Substitutions in a nanobody against an alphaproteobacterial glutaredoxin

Target, glutaredoxin from Alphaproteobacteria: MANIEVYTTPFCPFCHRAKSLLESKGVSFTEIDVMMEPAKRSEMRERAGGRNTVPQVFIDGRHIGGCDDLTALDRAGGLDPLLGPQE

Starting nanobody, numbered sequentially along the chain: QVQLVESGGALVQPGGSLRLSCAASGFTVSDFWMRWYRQAPGKEREWVAGIISRVDFTSYEDSVKGRFTISRDDARNTVYLQMNSLKPEDTAVYYCAALVILRRGPSGAITYWGQGTQVTVSS

Predicted starting complex, target first:
Amino acid sequence: MANIEVYTTPFCPFCHRAKSLLESKGVSFTEIDVMMEPAKRSEMRERAGGRNTVPQVFIDGRHIGGCDDLTALDRAGGLDPLLGPQE
Amino acid sequence: QVQLVESGGALVQPGGSLRLSCAASGFTVSDFWMRWYRQAPGKEREWVAGIISRVDFTSYEDSVKGRFTISRDDARNTVYLQMNSLKPEDTAVYYCAALVILRRGPSGAITYWGQGTQVTVSS
Repeated sequence: MANIEVYTTPFCPFCHRAKSLLESKGVSFTEIDVMMEPAKRSEMRERAGGRNTVPQVFIDGRHIGGCDDLTALDRAGGLDPLLGPQE
Repeated sequence: QVQLVESGGALVQPGGSLRLSCAASGFTVSDFWMRWYRQAPGKEREWVAGIISRVDFTSYEDSVKGRFTISRDDARNTVYLQMNSLKPEDTAVYYCAALVILRRGPSGAITYWGQGTQVTVSS
């Protein structure tokens, strides 16, 4: 199964949308709340190629991006293969 | 065999323009997620732009938005980065990358990288 990490804050509509998309695929993920967590936000920024906005999604260590990136990847048919077997 | 080859890096004055090319072989650029990254001396590699051609999606890092444009040429199987209004802080080695899905599952996708092309912006 894929190792999925999502960096978020509370009360973040794009974060909720990204999580809902992943939940609709039947996968679990680790949520990393960066609110009032400078070390976690710096970790996110370094892993995300300098991006400092939430959400940021990683699948098996690969930087996918924010909500729009995740949504675009899914619409292109590229998300399901990354999430692992669905047989 | 998958291969990415960047070209077009050069020395240019501030305010100038360059177009970088990323020629792909072993896969079709319009089928996969293509990205540009850059790495300045002593700094971590940073994401610059991405394109998912199948759904006409492009995205850009904030500092290049409005100045850089990612695009593709399907006939040449090549992705471009048009860089306008270049600044000294754009100086870096630029890398093309592709996320290629070989099969389903965690080990079924690979990120391929090019060798990089040097862009230098100075007077």

All structures and outcomes here were computed predictions, and none was measured in an assay.

1. R104P was likely a wash for predicted binding, so the starting design remained the parent sequence, the best design so far. Arg104 in the binder's CDR3 had rested against target Pro81, which proline only grazed. That contact apparently mattered little in this pose.

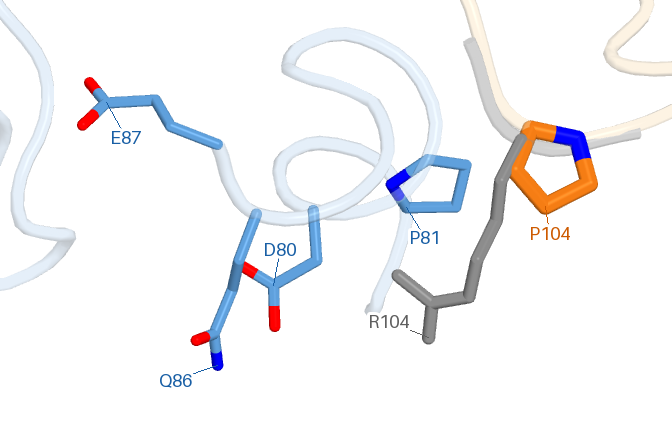
R104P near target Pro81 and Gln86, with the old side chain gray, the new one orange and target residues blue. Throughout, dashed lines are the polar contacts of just the one model drawn; the text counts only contacts that most of the models share.

2. In the modelling, R104Y appeared to compromise binding severely. Arg104 had lain against target Pro81, but the tyrosine variant could not be placed reliably. Since proline was tolerated, the bulky aromatic ring was a likelier cause than the lost charge.

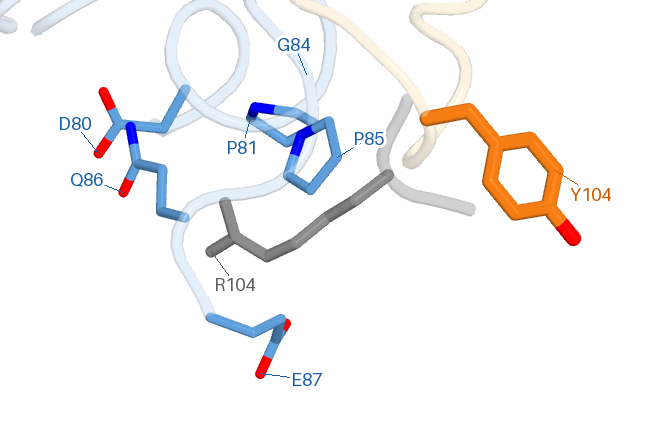
R104Y laid onto the parent pose, near target Pro81, Gly84 and Gln86.

3. W33S was predicted to weaken binding greatly. Trp33 in CDR1 had covered target Ile64, Asp69 and Leu73, and with serine no dependable pose emerged. A small polar side chain probably left this largely hydrophobic patch uncovered.

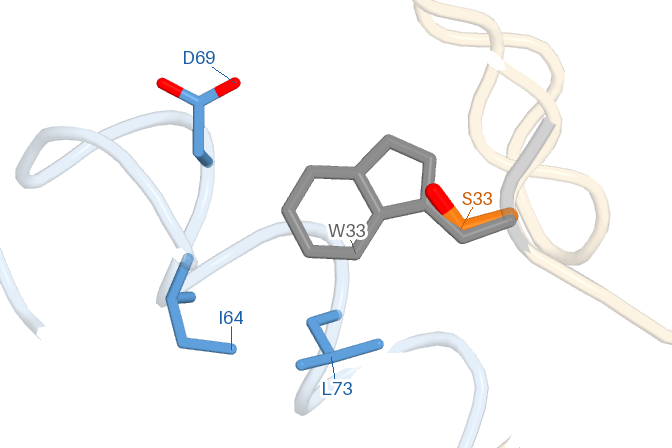
W33S laid onto the parent pose, with target Ile64, Asp69 and Leu73.

4. Carrying A109Q, the modelled complex appeared far less stable than with the parent sequence. Ala109 in CDR3 had made a backbone hydrogen bond to target Arg62, and the variant's placement was uncertain. Glutamine offers the same backbone, so its longer side chain may have lacked room.

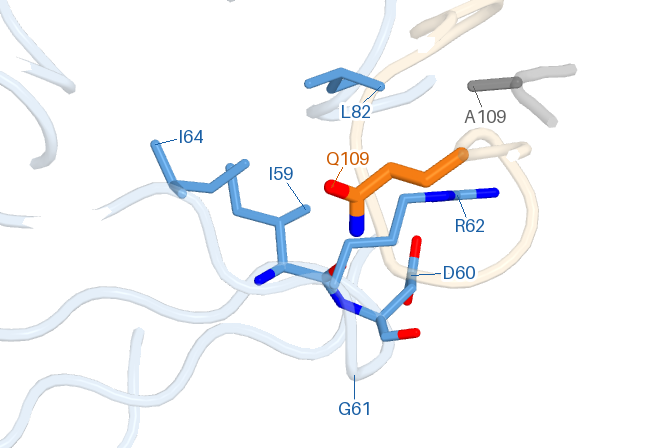
A109Q laid onto the parent pose, near target Asp60, Arg62 and Leu82.

5. The F57K change seemed to hurt predicted binding badly. Phe57 in CDR2 had lain along target Asp68, Asp69 and Ala72. Lysine might have paired with the aspartates, yet it gave no reliable pose, suggesting that a flat ring suited this helix better than a flexible positive charge.

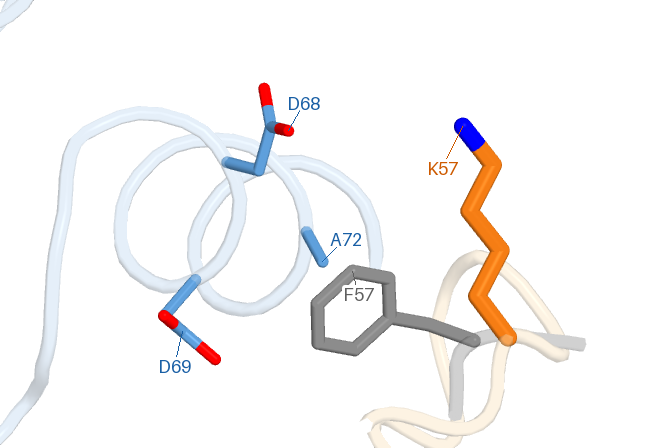
F57K laid onto the parent pose, with target Asp68, Asp69 and Ala72.

6. According to the prediction, the R54I variant bound about as well as the parent sequence, which was retained. Both side chains at this CDR2 position touched target Ala76, so the charge seemed dispensable. Elsewhere, binder Pro106 gained a backbone hydrogen bond to target Arg62, while binder Val55 lost contact with target Ala72.

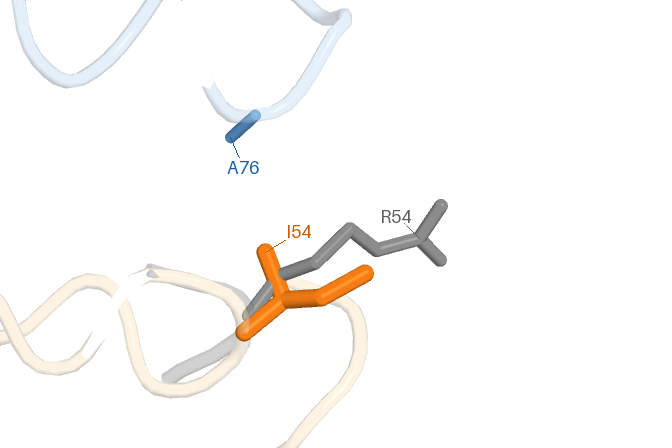
R54I beside target Ala76.

7. I110W was likely an improvement in predicted binding, and it was carried into the parent sequence. Ile110 in CDR3 had only brushed target Arg62, and tryptophan made no consistent contact with the target at this stage. The contacts did not explain the gain.

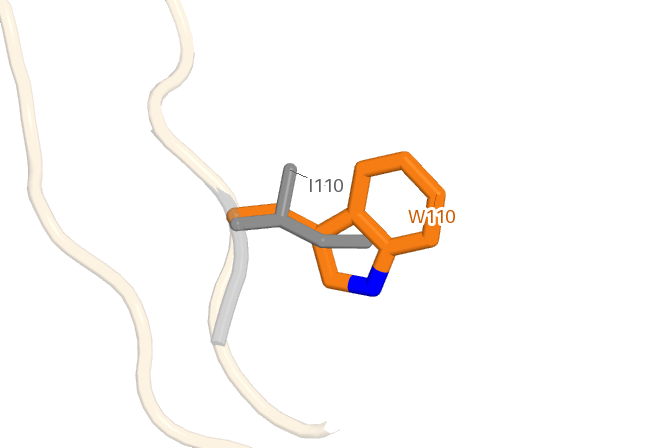
I110W, with no target residue close enough to be drawn.

8. As computed, P106E appeared to compromise binding heavily. Pro106 in CDR3 had lightly touched target Asp60 and Arg62, and the variant had no trustworthy pose. Losing proline's rigidity may have loosened the loop, or glutamate may have been repelled by Asp60.

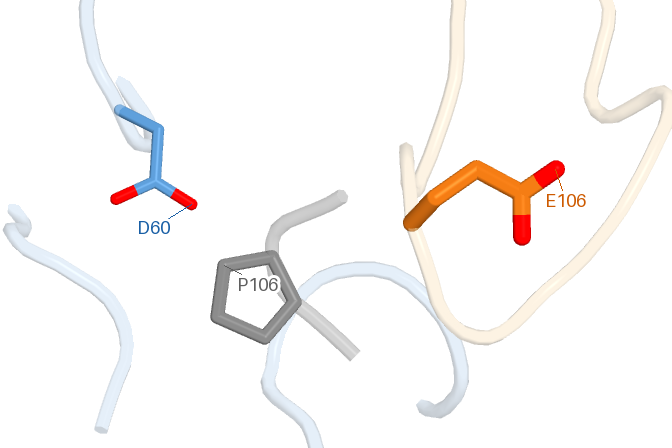
P106E laid onto the parent pose, near target Asp60.

9. R35H sharply weakened predicted binding. Arg35 in CDR1 had hydrogen-bonded to the backbone of target His63 and Ile64, whereas the histidine variant could not be positioned with confidence. Histidine was probably too short to reach that strand.

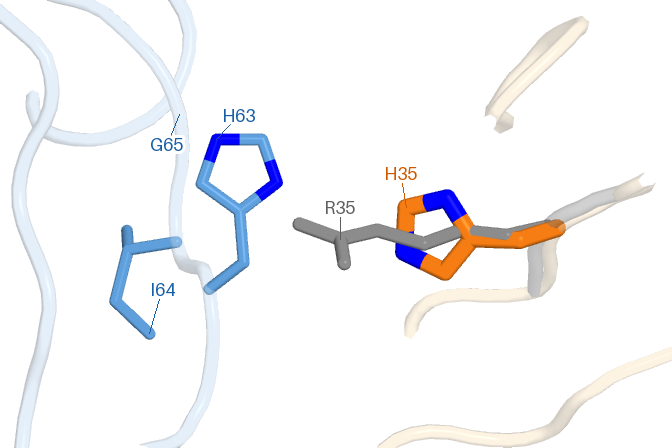
R35H laid onto the parent pose, with target His63, Ile64 and Gly65.

10. With R35K, the predicted complex appeared less stable than with the parent sequence. Lysine kept the hydrogen bond to the backbone of target His63 but lost the one to Ile64. The penalty was milder than for histidine, plausibly because lysine had the reach, though its single amine replaced only part of arginine's branched head.

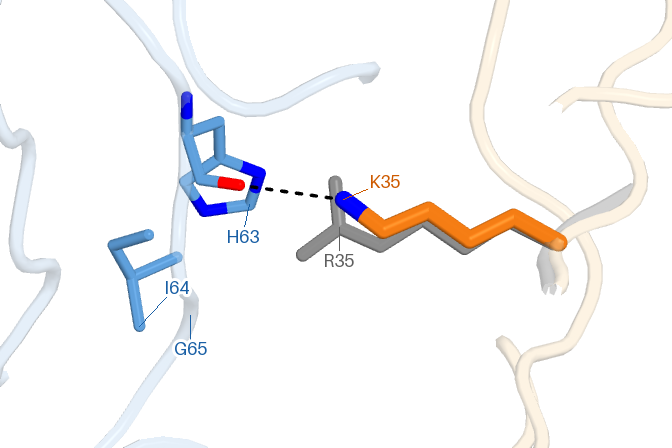
R35K beside target His63, Ile64 and Gly65.

11. The W33D change seemed to hurt modelled binding. The binder adopted a different pose, in which Asp33 formed a salt bridge with target Arg62 in place of tryptophan's contacts with Ile64, Asp69 and Leu73. The new charge pair apparently did not repay the lost hydrophobic packing.

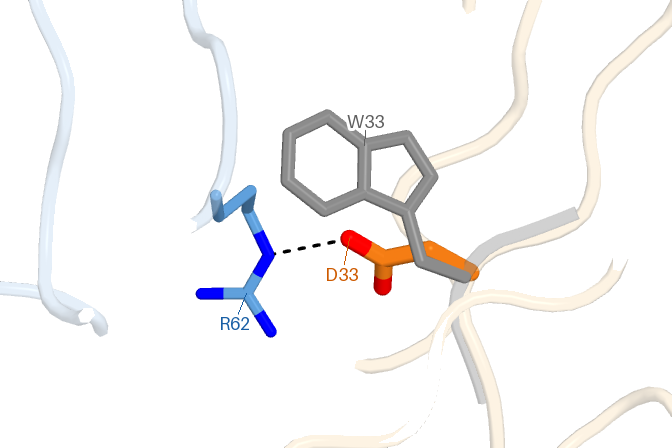
W33D near target Arg62, with the parent binder laid onto the new pose.

12. According to the prediction, the R35Y variant bound far worse than the parent sequence. Tyrosine held no lasting target contact, so both hydrogen bonds to the backbone of target His63 and Ile64 disappeared. Binder Trp33 also lost contact with target Asp69. As with histidine, a ring seemed a poor replacement for a long, flexible hydrogen-bond donor.

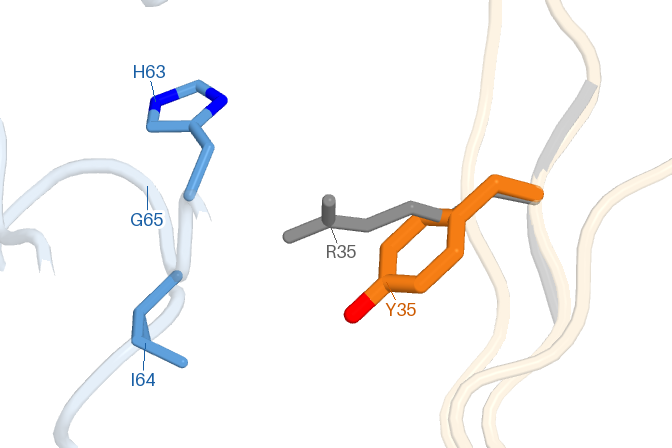
R35Y beside target His63, Ile64 and Gly65.

13. I101F was likely a major setback for predicted binding. Ile101 in CDR3 had nestled against target Gly78, Pro81 and Leu82, while phenylalanine merely skimmed Leu73 and Gly78. Binder Leu99 gained a contact with target Arg62, but the larger ring apparently fitted isoleucine's site poorly.

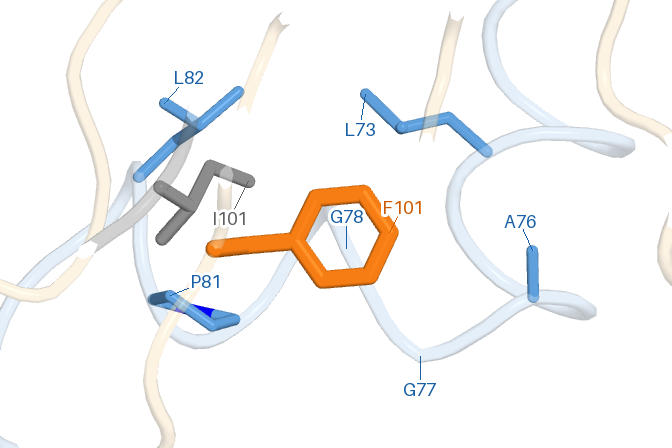
I101F among target Leu73, Gly78, Pro81 and Leu82.

14. In the calculation, I101L appeared to compromise binding severely. Isoleucine's contacts with target Gly78, Pro81 and Leu82 gave way to an uncertain pose. Leucine matches isoleucine in size and is similarly hydrophobic, so this result and the phenylalanine one pointed to shape, perhaps the branch next to the backbone.

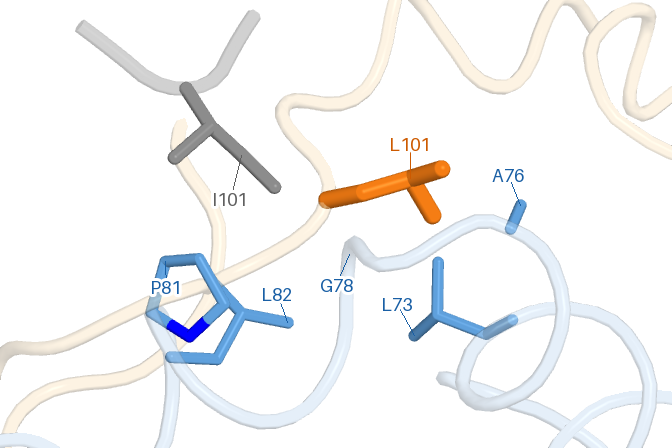
I101L laid onto the parent pose, with target Gly78, Pro81 and Leu82.

15. R103L was predicted to weaken binding greatly. Arg103 in CDR3 had no persistent target contact, yet the leucine variant lacked a reliable pose. The contacts offered no explanation.

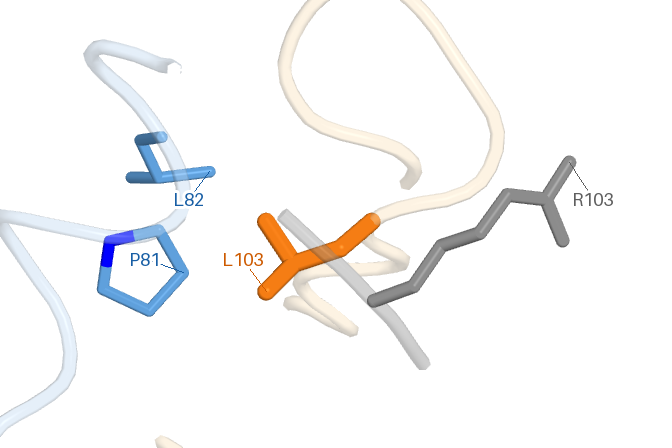
R103L laid onto the parent pose, near target Pro81 and Leu82.

16. Carrying V55M, the computed complex appeared much less stable than with the parent sequence. Val55 in CDR2 had sat against target Ala72, Arg75 and Ala76, and methionine kept only the last two. New contacts from binder Arg54 to target Ala76 and from binder Arg104 to target Glu87 did not compensate. Compact valine probably fitted this helix face more closely.

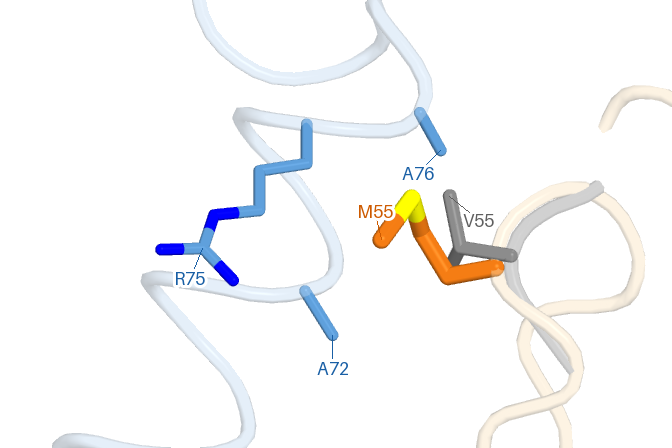
V55M beside target Ala72, Arg75 and Ala76.

17. The G105L change seemed to help predicted binding greatly, and it joined I110W in the parent sequence. Gly105 in CDR3 had shared a backbone-to-backbone hydrogen bond with target Pro81, whereas leucine made no steady contact and the pose shifted. Binder Val100 gained a backbone hydrogen bond to target Arg62, binder Ile101 traded target Pro81 for Leu73, and binder Arg104 reached target Ala2. The benefit was probably indirect, with the replacement of flexible glycine favoring a different loop arrangement.

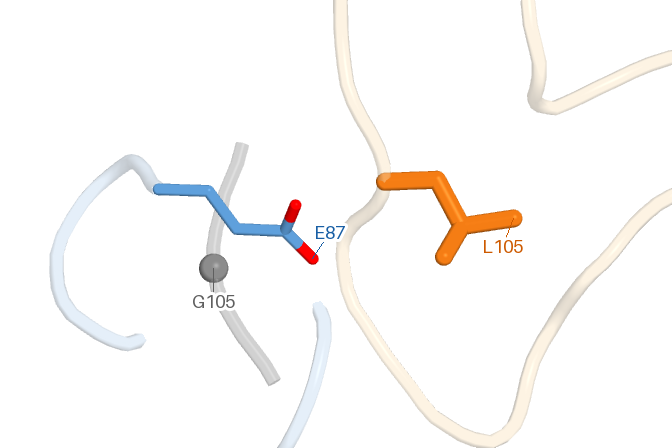
G105L near target Glu87, with the parent binder laid onto the new pose.

18. According to the prediction, the W33E variant bound far worse than the parent sequence. Trp33 had still covered target Ile64, Asp69 and Leu73, and glutamate yielded no convincing pose. Together with serine and aspartate, this suggested that smaller polar side chains could not replace the broad indole ring.

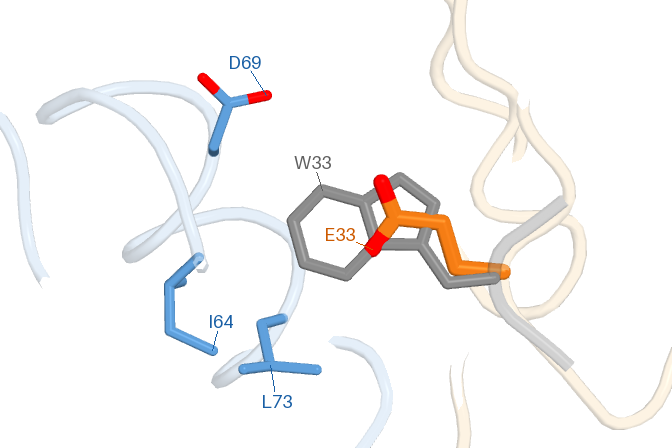
W33E laid onto the parent pose, with target Ile64, Asp69 and Leu73.

19. R103Y was likely a wash for predicted binding and was not kept. Arginine and tyrosine both just grazed target Pro81 and Leu82. A positive charge seemed unnecessary here, although the contrast with R103L was hard to interpret because that substitution preceded G105L and the shift in pose.

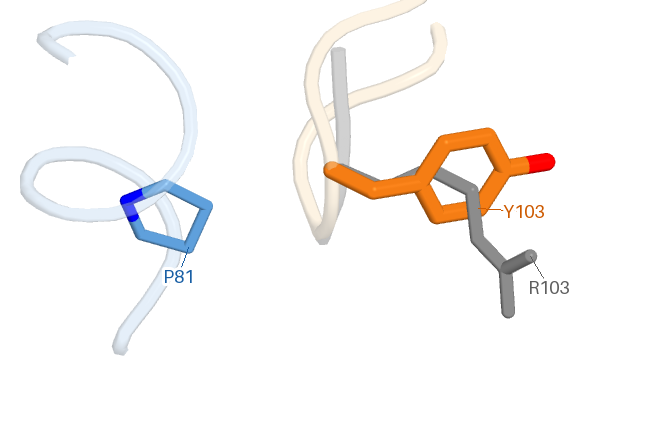
R103Y beside target Pro81.

The best design carried I110W and G105L, and was predicted to bind far better than the starting nanobody, with a confidently modelled interface.

Final sequence: QVQLVESGGALVQPGGSLRLSCAASGFTVSDFWMRWYRQAPGKEREWVAGIISRVDFTSYEDSVKGRFTISRDDARNTVYLQMNSLKPEDTAVYYCAALVILRRLPSGAWTYWGQGTQVTVSS

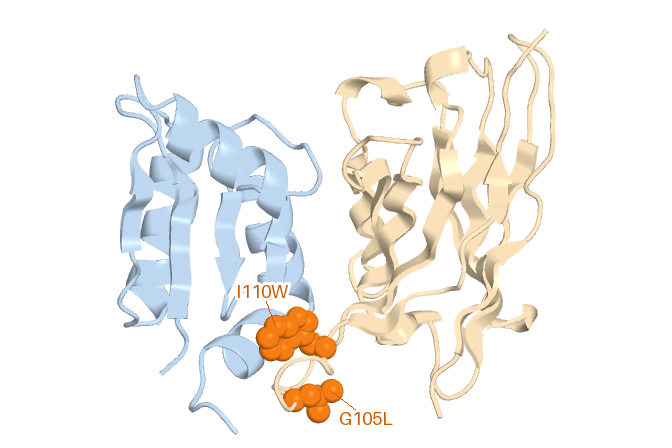
The whole final complex, with the target pale blue, the binder pale orange and the side chains of Leu105 and Trp110 as orange spheres.

The predictions favored a binder that engaged both the target's Arg62 to Ile64 strand and its Asp68 to Ala76 helix. In CDR1, they favored a large aromatic side chain, Trp33, over target Ile64, Asp69 and Leu73, and Arg35 to hydrogen-bond with the backbone of two strand residues. In CDR2, they favored compact Val55 and aromatic Phe57 against the helix, while position 54 accepted isoleucine. Framework Trp47 also contacted target Gly49 and Arg51, but its importance was never tested.

In CDR3, the predictions favored isoleucine at 101, leucine at 105 and tryptophan at 110, with Pro106 and Ala109 left in place. In the final model, Ile101 lay against target Leu73, while Trp110 and the Val100 backbone engaged target Arg62. Binder Arg104 formed a salt bridge with target Asp60 and hydrogen bonds to the backbone of target Leu82 and Gly84, so its early tolerance of proline may no longer have held.

The predictions disfavored smaller polar residues at binder position 33, rings or lysine at 35, methionine at 55, and leucine or phenylalanine at 101. Before the pose shifted, they also disfavored leucine at 103 and tyrosine at 104. Trading a well-packed aromatic ring for a charge was penalized at both 33 and 57, even when the target offered an opposite charge nearby.